The target is a bacterial Pleckstrin homology domain-containing protein. Its site spans a helical surface with both charged and hydrophobic side chains, along with neighbouring strands and loops.

Target sequence: MEAAQIAEWMFIEEVPIPEDVMALLVPGEQAVVAFKTFRDSAIFTTKRLIMRDAQGLRGKKVEVYSLPYSSINMWSTENAGTLDFNAEIELWTRAGKIKVKIGRGLDVRRIDSLIAHSVLGG

Starting antibody Fv: VH: QVQLVQSGAEVKKPGASVKVSCKASGYHLFYYPMNWMRQAPGQGLEWMGWIEKLRNETTYADKFQGRVTFTLDTSISTAYMELSRLRSDDTAVYYCARALQGSRSAYLDYWGQGTLVTVSS VL: DVVMTQSPLSLPVTLGQPASISCRSSQSLLLSNGKNSLHWYLQKPGQSPQLLIYLASNRDSGVPDRFSGSGSGTDFTLKISRVEAEDVGVYYCMQSFTSLYTFGQGTKLEIK

This is the structural model for those sequences.
Amino acid sequence: MEAAQIAEWMFIEEVPIPEDVMALLVPGEQAVVAFKTFRDSAIFTTKRLIMRDAQGLRGKKVEVYSLPYSSINMWSTENAGTLDFNAEIELWTRAGKIKVKIGRGLDVRRIDSLIAHSVLGG
Amino acid sequence: QVQLVQSGAEVKKPGASVKVSCKASGYHLFYYPMNWMRQAPGQGLEWMGWIEKLRNETTYADKFQGRVTFTLDTSISTAYMELSRLRSDDTAVYYCARALQGSRSAYLDYWGQGTLVTVSS
Amino acid sequence: DVVMTQSPLSLPVTLGQPASISCRSSQSLLLSNGKNSLHWYLQKPGQSPQLLIYLASNRDSGVPDRFSGSGSGTDFTLKISRVEAEDVGVYYCMQSFTSLYTFGQGTKLEIK
């Protein structure tokens, strides 16, 4: 069965971790790096990637998605194919593929290392 | 909140070494580059280099290559800068600072309080 | 190495008046995404430096809106619209465009 793409996210800029993220964390979980995205923000924690989506497809509400690192089976990093992006990263999960576009101002090696450490190094 | 607390002032003789510590709190040291700068009395800021555990990379400014070593101990959230073969012109305040962004656009959002190292004969 | 040249090096200002600090780099700091890898720091008397402006024009959290940064390529300006007593200190520009970061010489702002 071919994995269907279930989401497309775009990282624009690395930002300080939003203070209101702390309310989402469980005991022992720590927010570690944050990015501004097209739709709001993405937060790497010690346990999951949190995506905040202010313009969710189900209406005008803020949605919060959590992707546990343990659900990522494989990921790929691809060189930029357009002037607007440095690279694309695909995350293969049990639910399908998630495409992450990396803005030209971001260091794709840093983001790849974040994913690798989160999935493998724990 | 994010805080960087450095070790206390040191007095050293020429030829000795000094190891300055920088303890981080409020964030996980592993994920962010740590930069080191110094400032001689009455002078401007001078960048010494950086270390990042996440990418397993270290860069030293050419002037300090061979005399400076950066290390991180993530288990105690502490960064270290060791400068060897001290000379009197190494007298300065030494600063640690956290970087945000990738290496080609990095900026230093939190700084330690500074550590005065005096090298006198 | 990229040379960062600030002017003036000494800037006496009357309280409530505007101030302007120039920073020039020996090469372009313009990134492929249209941002400039140029940052401004303030070192108040007896304190460590603190971030004011990143990527040429973005104010750090908590920095008053009387501070603004502008410029592109090789020429950059930090402006203070109305100088207050707490603005006294030394202002530094820094480039991180190359693998070897460099600072300007600093501009000492004083109330006359």

Every structure and binding outcome here comes from prediction, and nothing has been measured. Numbering is sequential along each chain. Antibody residues are labelled heavy or light, and unlabelled residues belong to the target.

At the start, heavy CDR1 lies against Val32, Val33, Leu114 and His117, and heavy CDR2 faces the helical Arg109 and Arg110. Heavy CDR3 covers Glu14 to Pro16, while light CDR1 reaches the loop at Arg104 and Gly105.

## Design 1

This design has aspartate in place of heavy Tyr27, glycine in place of heavy Phe30 and arginine in place of heavy Gln101. The tyrosine has no stable contact, the phenylalanine rests on His117, and the glutamine hydrogen-bonds to Glu14. It scores far below the start. No reliable pose emerges, so the cause stays open.

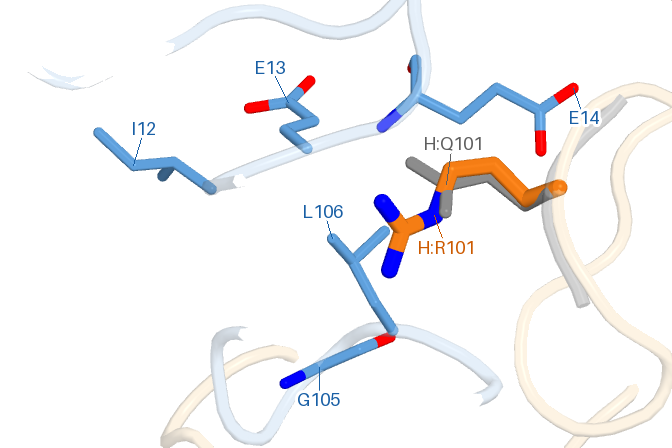
Arginine in place of heavy Gln101, overlaid on the earlier pose near Glu13 and Glu14, with the old side chain gray, the new one orange and the target blue. These views use one predicted model apiece and draw its polar contacts as dashes; the text follows the consensus of the predictions, so the two can differ.

## Design 2

Tyrosine goes in place of heavy Leu54, lysine in place of heavy Arg55 and serine in place of light Asn33. The leucine touches Ser113 and Leu114, the arginine pairs with Asp107, and the asparagine meets Arg104 and Gly105. The combination is predicted to be strongly deleterious, and the complex is too uncertain to show why.

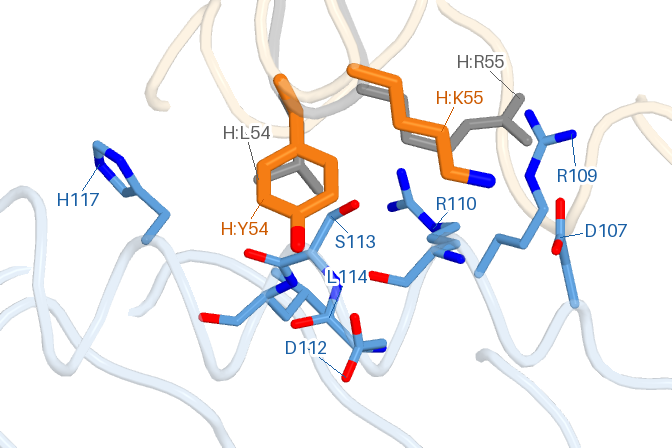
Tyrosine in place of heavy Leu54 and lysine in place of heavy Arg55, overlaid on the earlier pose beside Asp107, Arg110 and Ser113.

## Design 3

The changes are phenylalanine in place of heavy Tyr32 and glycine in place of both heavy Arg55 and heavy Ser103. The tyrosine hydrogen-bonds to the Val32 backbone, the arginine pairs with Asp107, and the serine grazes Asp107. The design scores level with the start, which is kept. In a different pose, the phenylalanine touches Gln30 and Val32 while the glycines contribute little contact. Losses and gains may cancel.

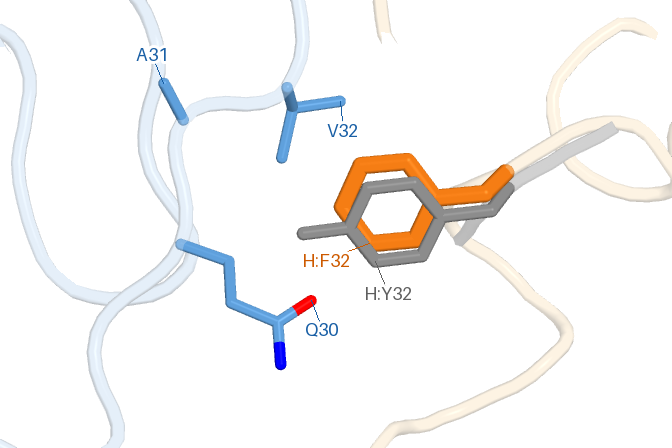
Phenylalanine in place of heavy Tyr32 near Gln30 and Val32, with the old binder overlaid on the new pose.

## Design 4

This design has methionine in place of heavy Arg55, phenylalanine in place of heavy Leu100 and serine in place of heavy Gly102. Besides pairing with Asp107, the arginine lies against the positive Arg109 and Arg110. The leucine covers Glu14 to Pro16, and the glycine makes only glancing contacts. It scores above the start and becomes the best design so far.

Methionine stays against both target arginines, plausibly keeping the packing without charge repulsion. Phenylalanine covers the leucine's patch, serine hydrogen-bonds to the Glu14 backbone, and heavy Gln101 now bonds to Arg110. No single change can take the credit.

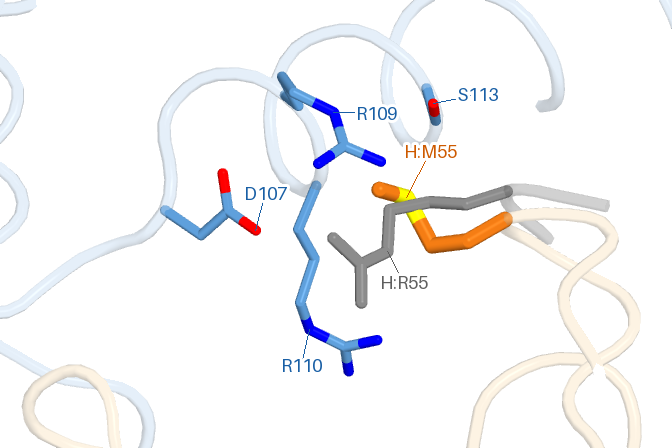
Methionine in place of heavy Arg55, beside Asp107, Arg109 and Arg110.

## Design 5

Arginine goes in place of heavy Tyr32, alanine in place of heavy Ser103 and glutamine in place of light Asn33. The tyrosine bonds to the Val32 backbone, and the other two brush Gly105. This is expected to be a weaker binder than design 4. The pose shifts, with arginine bonding to the Ala31 backbone and glutamine reaching Val15. Heavy Tyr31 loses its Val33 contact and its bond to Arg110, which may explain the decline.

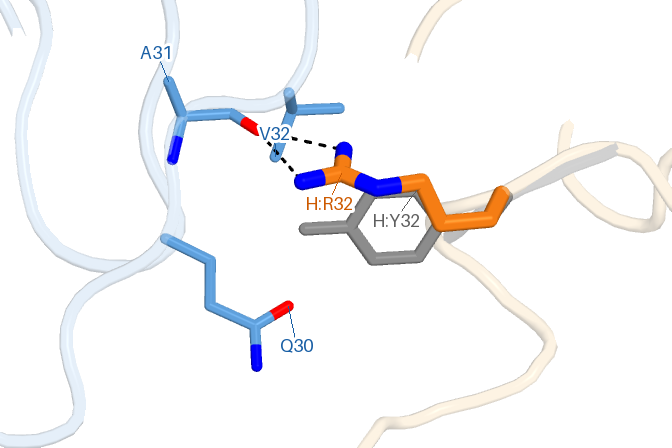
Arginine in place of heavy Tyr32 near Ala31 and Val32, with the old binder overlaid on the new pose.

## Design 6

The changes are methionine in place of heavy Leu54, which touches Ser113, and proline in place of light Asn33, which skims Gly105. The design scores far below design 4 and cannot be placed reliably. Proline might distort its loop, but either change could be responsible.

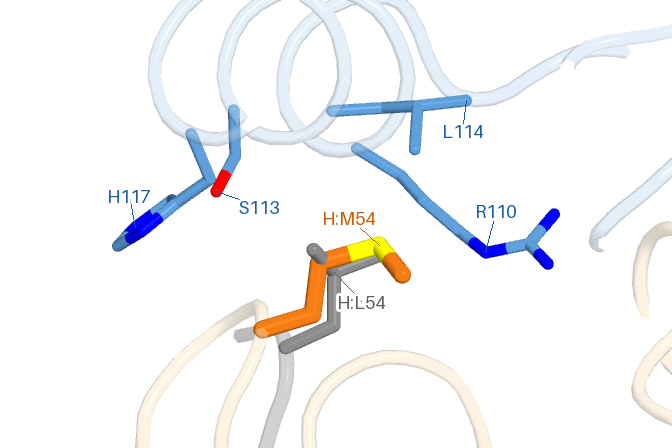
Methionine in place of heavy Leu54, near Ser113 and Leu114.

## Design 7

Threonine goes in place of heavy Leu54, asparagine in place of heavy Ser102 and leucine in place of light Asn33. The old residues meet Ser113, the Glu14 backbone and, faintly, Gly105, respectively. A much weaker binder than design 4 is expected, and there is no dependable pose to interpret.

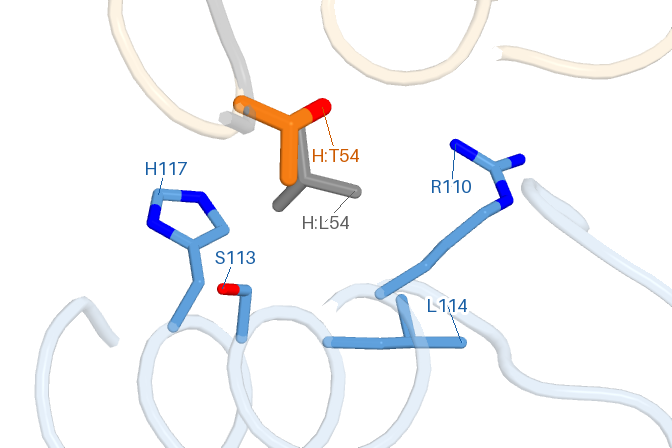
Threonine in place of heavy Leu54, overlaid on the earlier pose near Ser113 and Leu114.

## Design 8

Phenylalanine goes in place of both heavy Gln101, which hydrogen-bonds to Arg110, and heavy Arg104, whose backbone bonds to that of Gly105. The pair scores far below design 4. The first ring only grazes the target, and the second lies along Gly105 to Asp107. Nonpolar rings may suit these charged surroundings poorly.

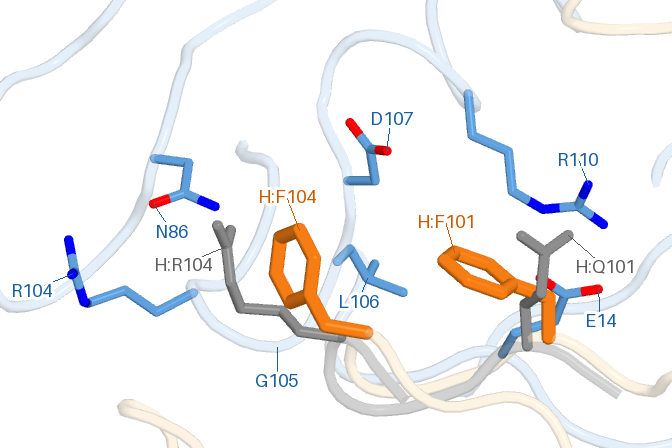
Phenylalanine in place of heavy Gln101 and heavy Arg104, near Glu14, Gly105, Asp107 and Arg110.

## Design 9

The only change is arginine in place of heavy Phe100, which covers Glu14, Val15 and Pro16. Relative to design 4, it is predicted to be strongly deleterious, and the pose becomes uncertain. Since leucine and phenylalanine both fit here, the patch probably prefers a hydrophobic partner despite the nearby glutamate.

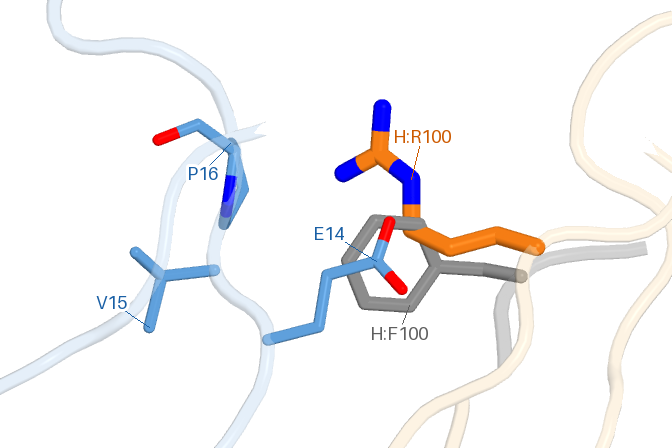
Arginine in place of heavy Phe100, beside Glu14, Val15 and Pro16.

## Design 10

Asparagine goes in place of heavy Gln101, the hydrogen-bond partner of Arg110. This scores above design 4 and becomes the best design so far. The shorter amide only brushes Glu14, but heavy His28 gains contact with Gln30, light Asn33 with Arg104, and light Lys35 pairs with Glu13. A compact polar residue may let the surrounding loops settle better.

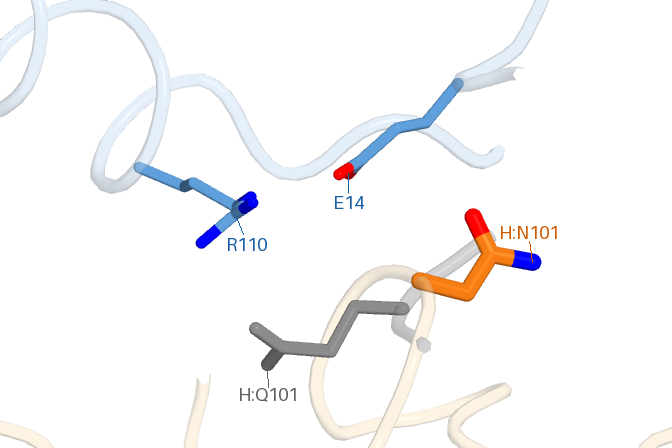
Asparagine in place of heavy Gln101, near Glu14 and Arg110.

## Design 11

This design has arginine in place of light Ser32, which grazes the target's Arg104. The change is predicted to be neutral and is not kept. The new contact is equally faint, suggesting a peripheral position.

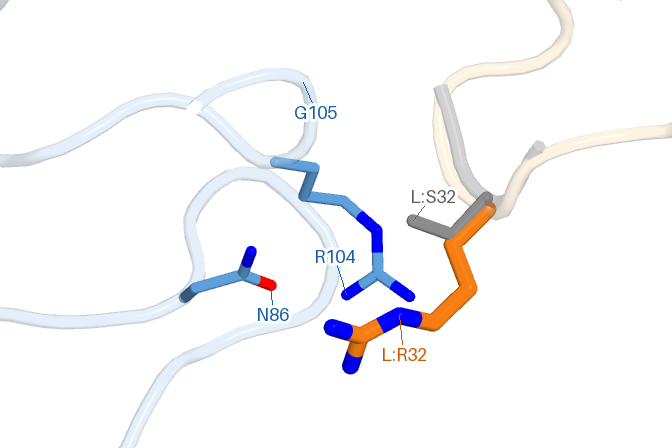
Arginine in place of light Ser32, near the target's Asn86, Arg104 and Gly105.

## Design 12

Glutamine goes in place of heavy Phe30 and arginine in place of heavy Tyr31. Both rings touch His117. The tyrosine also contacts Val32, Val33 and Leu114, and hydrogen-bonds to His117 and, through its backbone, Arg110. The design scores far below design 10, with no trustworthy pose. Removing both rings probably leaves this largely hydrophobic patch poorly matched.

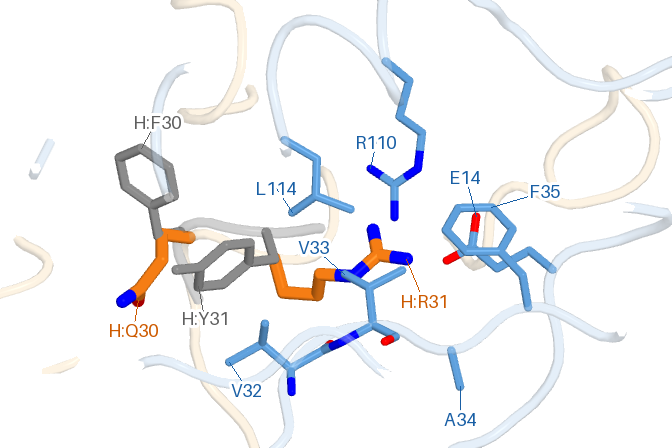
Glutamine in place of heavy Phe30 and arginine in place of heavy Tyr31, overlaid on the earlier pose near Val32, Val33 and Leu114.

## Design 13

The changes are aspartate in place of heavy Glu52, which forms a salt bridge with Arg110, and histidine in place of light Asn33, which touches Arg104 and Gly105. This is expected to be a stronger binder than design 10, and both changes carry forward. Histidine keeps the loop contacts, while the salt bridges to Arg110 and Glu13 disappear. The ring may fit the loop better, but the contacts do not explain the gain.

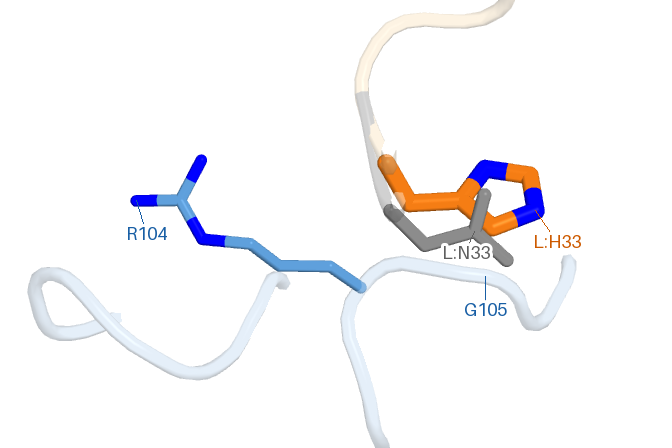
Histidine in place of light Asn33, beside the target's Arg104 and Gly105.

## Design 14

Leucine goes in place of heavy Phe30, proline in place of heavy Ser105 and tyrosine in place of light His33. The phenylalanine touches His117, the serine has no lasting contact, and the histidine meets Arg104 and Gly105. The design scores far below design 13. Leucine and tyrosine keep those partners, and heavy Asp52 pairs with Arg110. However, heavy Tyr31 loses its hydrogen bond to His117, a possible contributor.

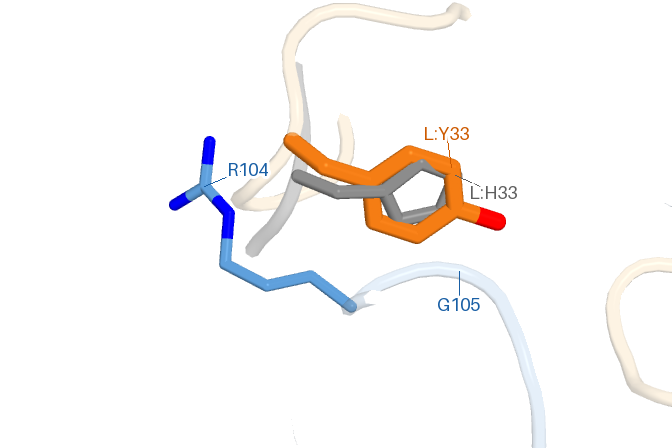
Tyrosine in place of light His33, beside the target's Arg104 and Gly105.

## Design 15

This design has phenylalanine in place of heavy His28, leucine in place of heavy Phe30 and asparagine in place of light His33. The first old residue touches Gln30 and Val32, the second His117, and the third Arg104 and Gly105. Against design 13, the set is predicted to be strongly deleterious. The new ring meets Val32 and Thr46, and leucine still reaches His117. The asparagine disengages and heavy Tyr31 leaves His117, which may account for the drop.

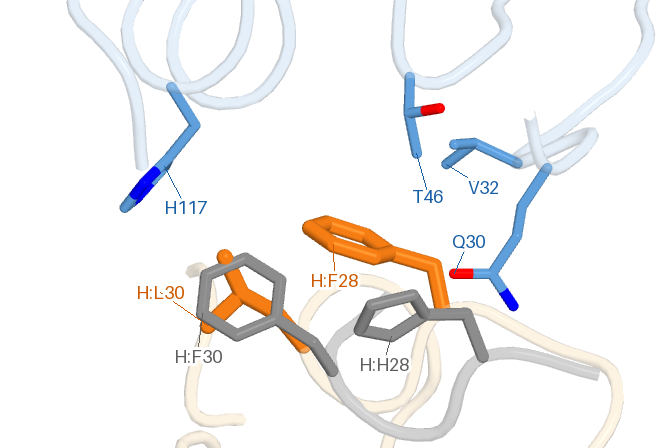
Phenylalanine in place of heavy His28 and leucine in place of heavy Phe30, near Val32, Thr46 and His117.

## Design 16

The single change is tryptophan in place of heavy Tyr32, which bonds to the Val32 backbone. A much weaker binder than design 13 is expected. Tryptophan lies against Val32 and Val33 without that bond. Phenylalanine also lacks it in the neutral design 3, so bulk may matter too, although that design has other changes and another pose.

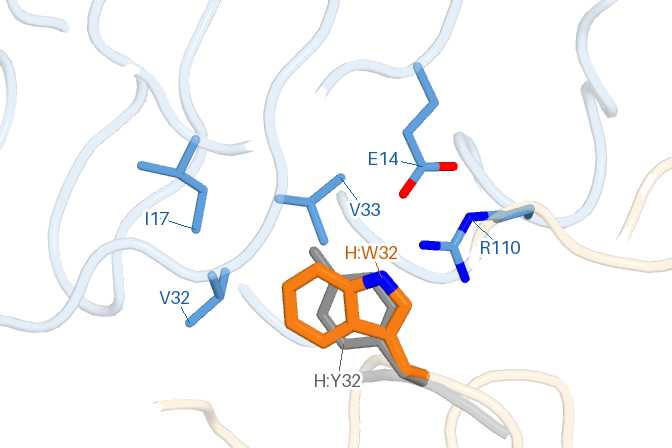
Tryptophan in place of heavy Tyr32, near Glu14, Val32 and Val33.

## Design 17

Phenylalanine goes in place of heavy His28, which touches Gln30 and Val32, and aspartate in place of light His33, which meets Arg104 and Gly105. The design scores below design 13. The ring adds Thr46, but aspartate makes no stable contact. Heavy Tyr31 leaves His117, and heavy Tyr32 bonds to Glu14 instead of Val32. These losses probably outweigh the added contacts.

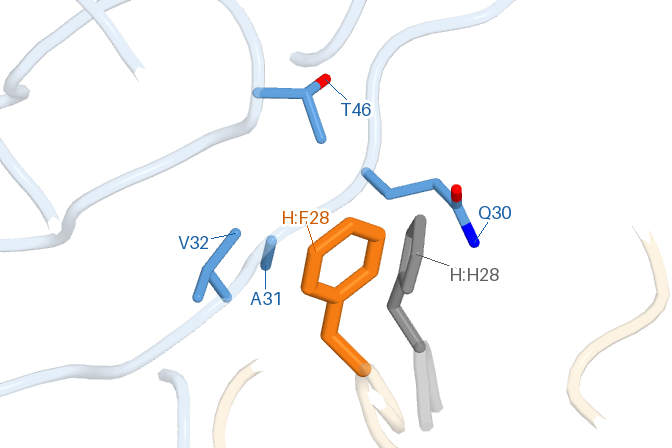
Phenylalanine in place of heavy His28, near Gln30, Val32 and Thr46.

## Overall result

Design 13 is the best of the series and scores far above the start, with a confidently predicted interface. It carries heavy Asp52, heavy Met55, heavy Phe100, heavy Asn101, heavy Ser102 and light His33.

Final sequence: VH: QVQLVQSGAEVKKPGASVKVSCKASGYHLFYYPMNWMRQAPGQGLEWMGWIDKLMNETTYADKFQGRVTFTLDTSISTAYMELSRLRSDDTAVYYCARAFNSSRSAYLDYWGQGTLVTVSS VL: DVVMTQSPLSLPVTLGQPASISCRSSQSLLLSHGKNSLHWYLQKPGQSPQLLIYLASNRDSGVPDRFSGSGSGTDFTLKISRVEAEDVGVYYCMQSFTSLYTFGQGTKLEIK

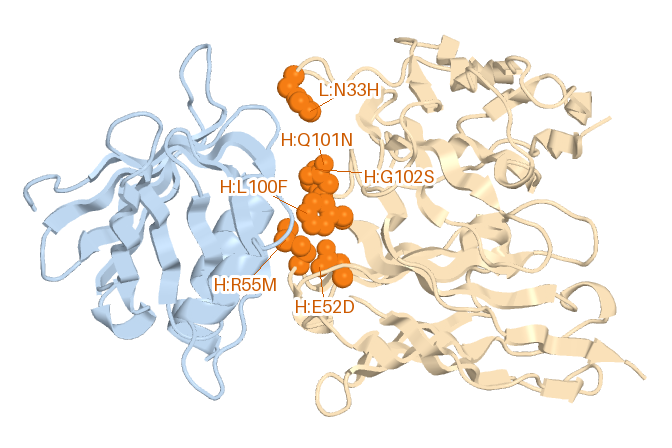
The whole final complex, with the target pale blue, the binder pale orange and side chains that differ from the start as orange spheres.

The predictions favor aromatic residues over Val32, Val33, Leu114 and His117. Heavy Tyr31 is central, flanked by heavy Phe30 and the backbone-bonding heavy Tyr32, with heavy His28 at the edge. The Glu14 to Pro16 stretch favors a hydrophobic residue at heavy 100, with a small polar amide next to it at heavy 101.

Along the helix, the favored arrangement has uncharged heavy Leu54 and heavy Met55 for packing, while heavy Glu57 pairs with Arg109. Light His33 covers Arg104 and Gly105. Heavy 54, heavy 55 and light 33 change only in combination, so their preferences are less certain.

The clearest things to avoid are arginine at heavy 100 and tryptophan at heavy 32. Every design that replaces heavy Phe30 or heavy Leu54 also scores far lower, though always alongside other changes. An extra salt bridge or a larger ring does not by itself ensure stronger predicted binding.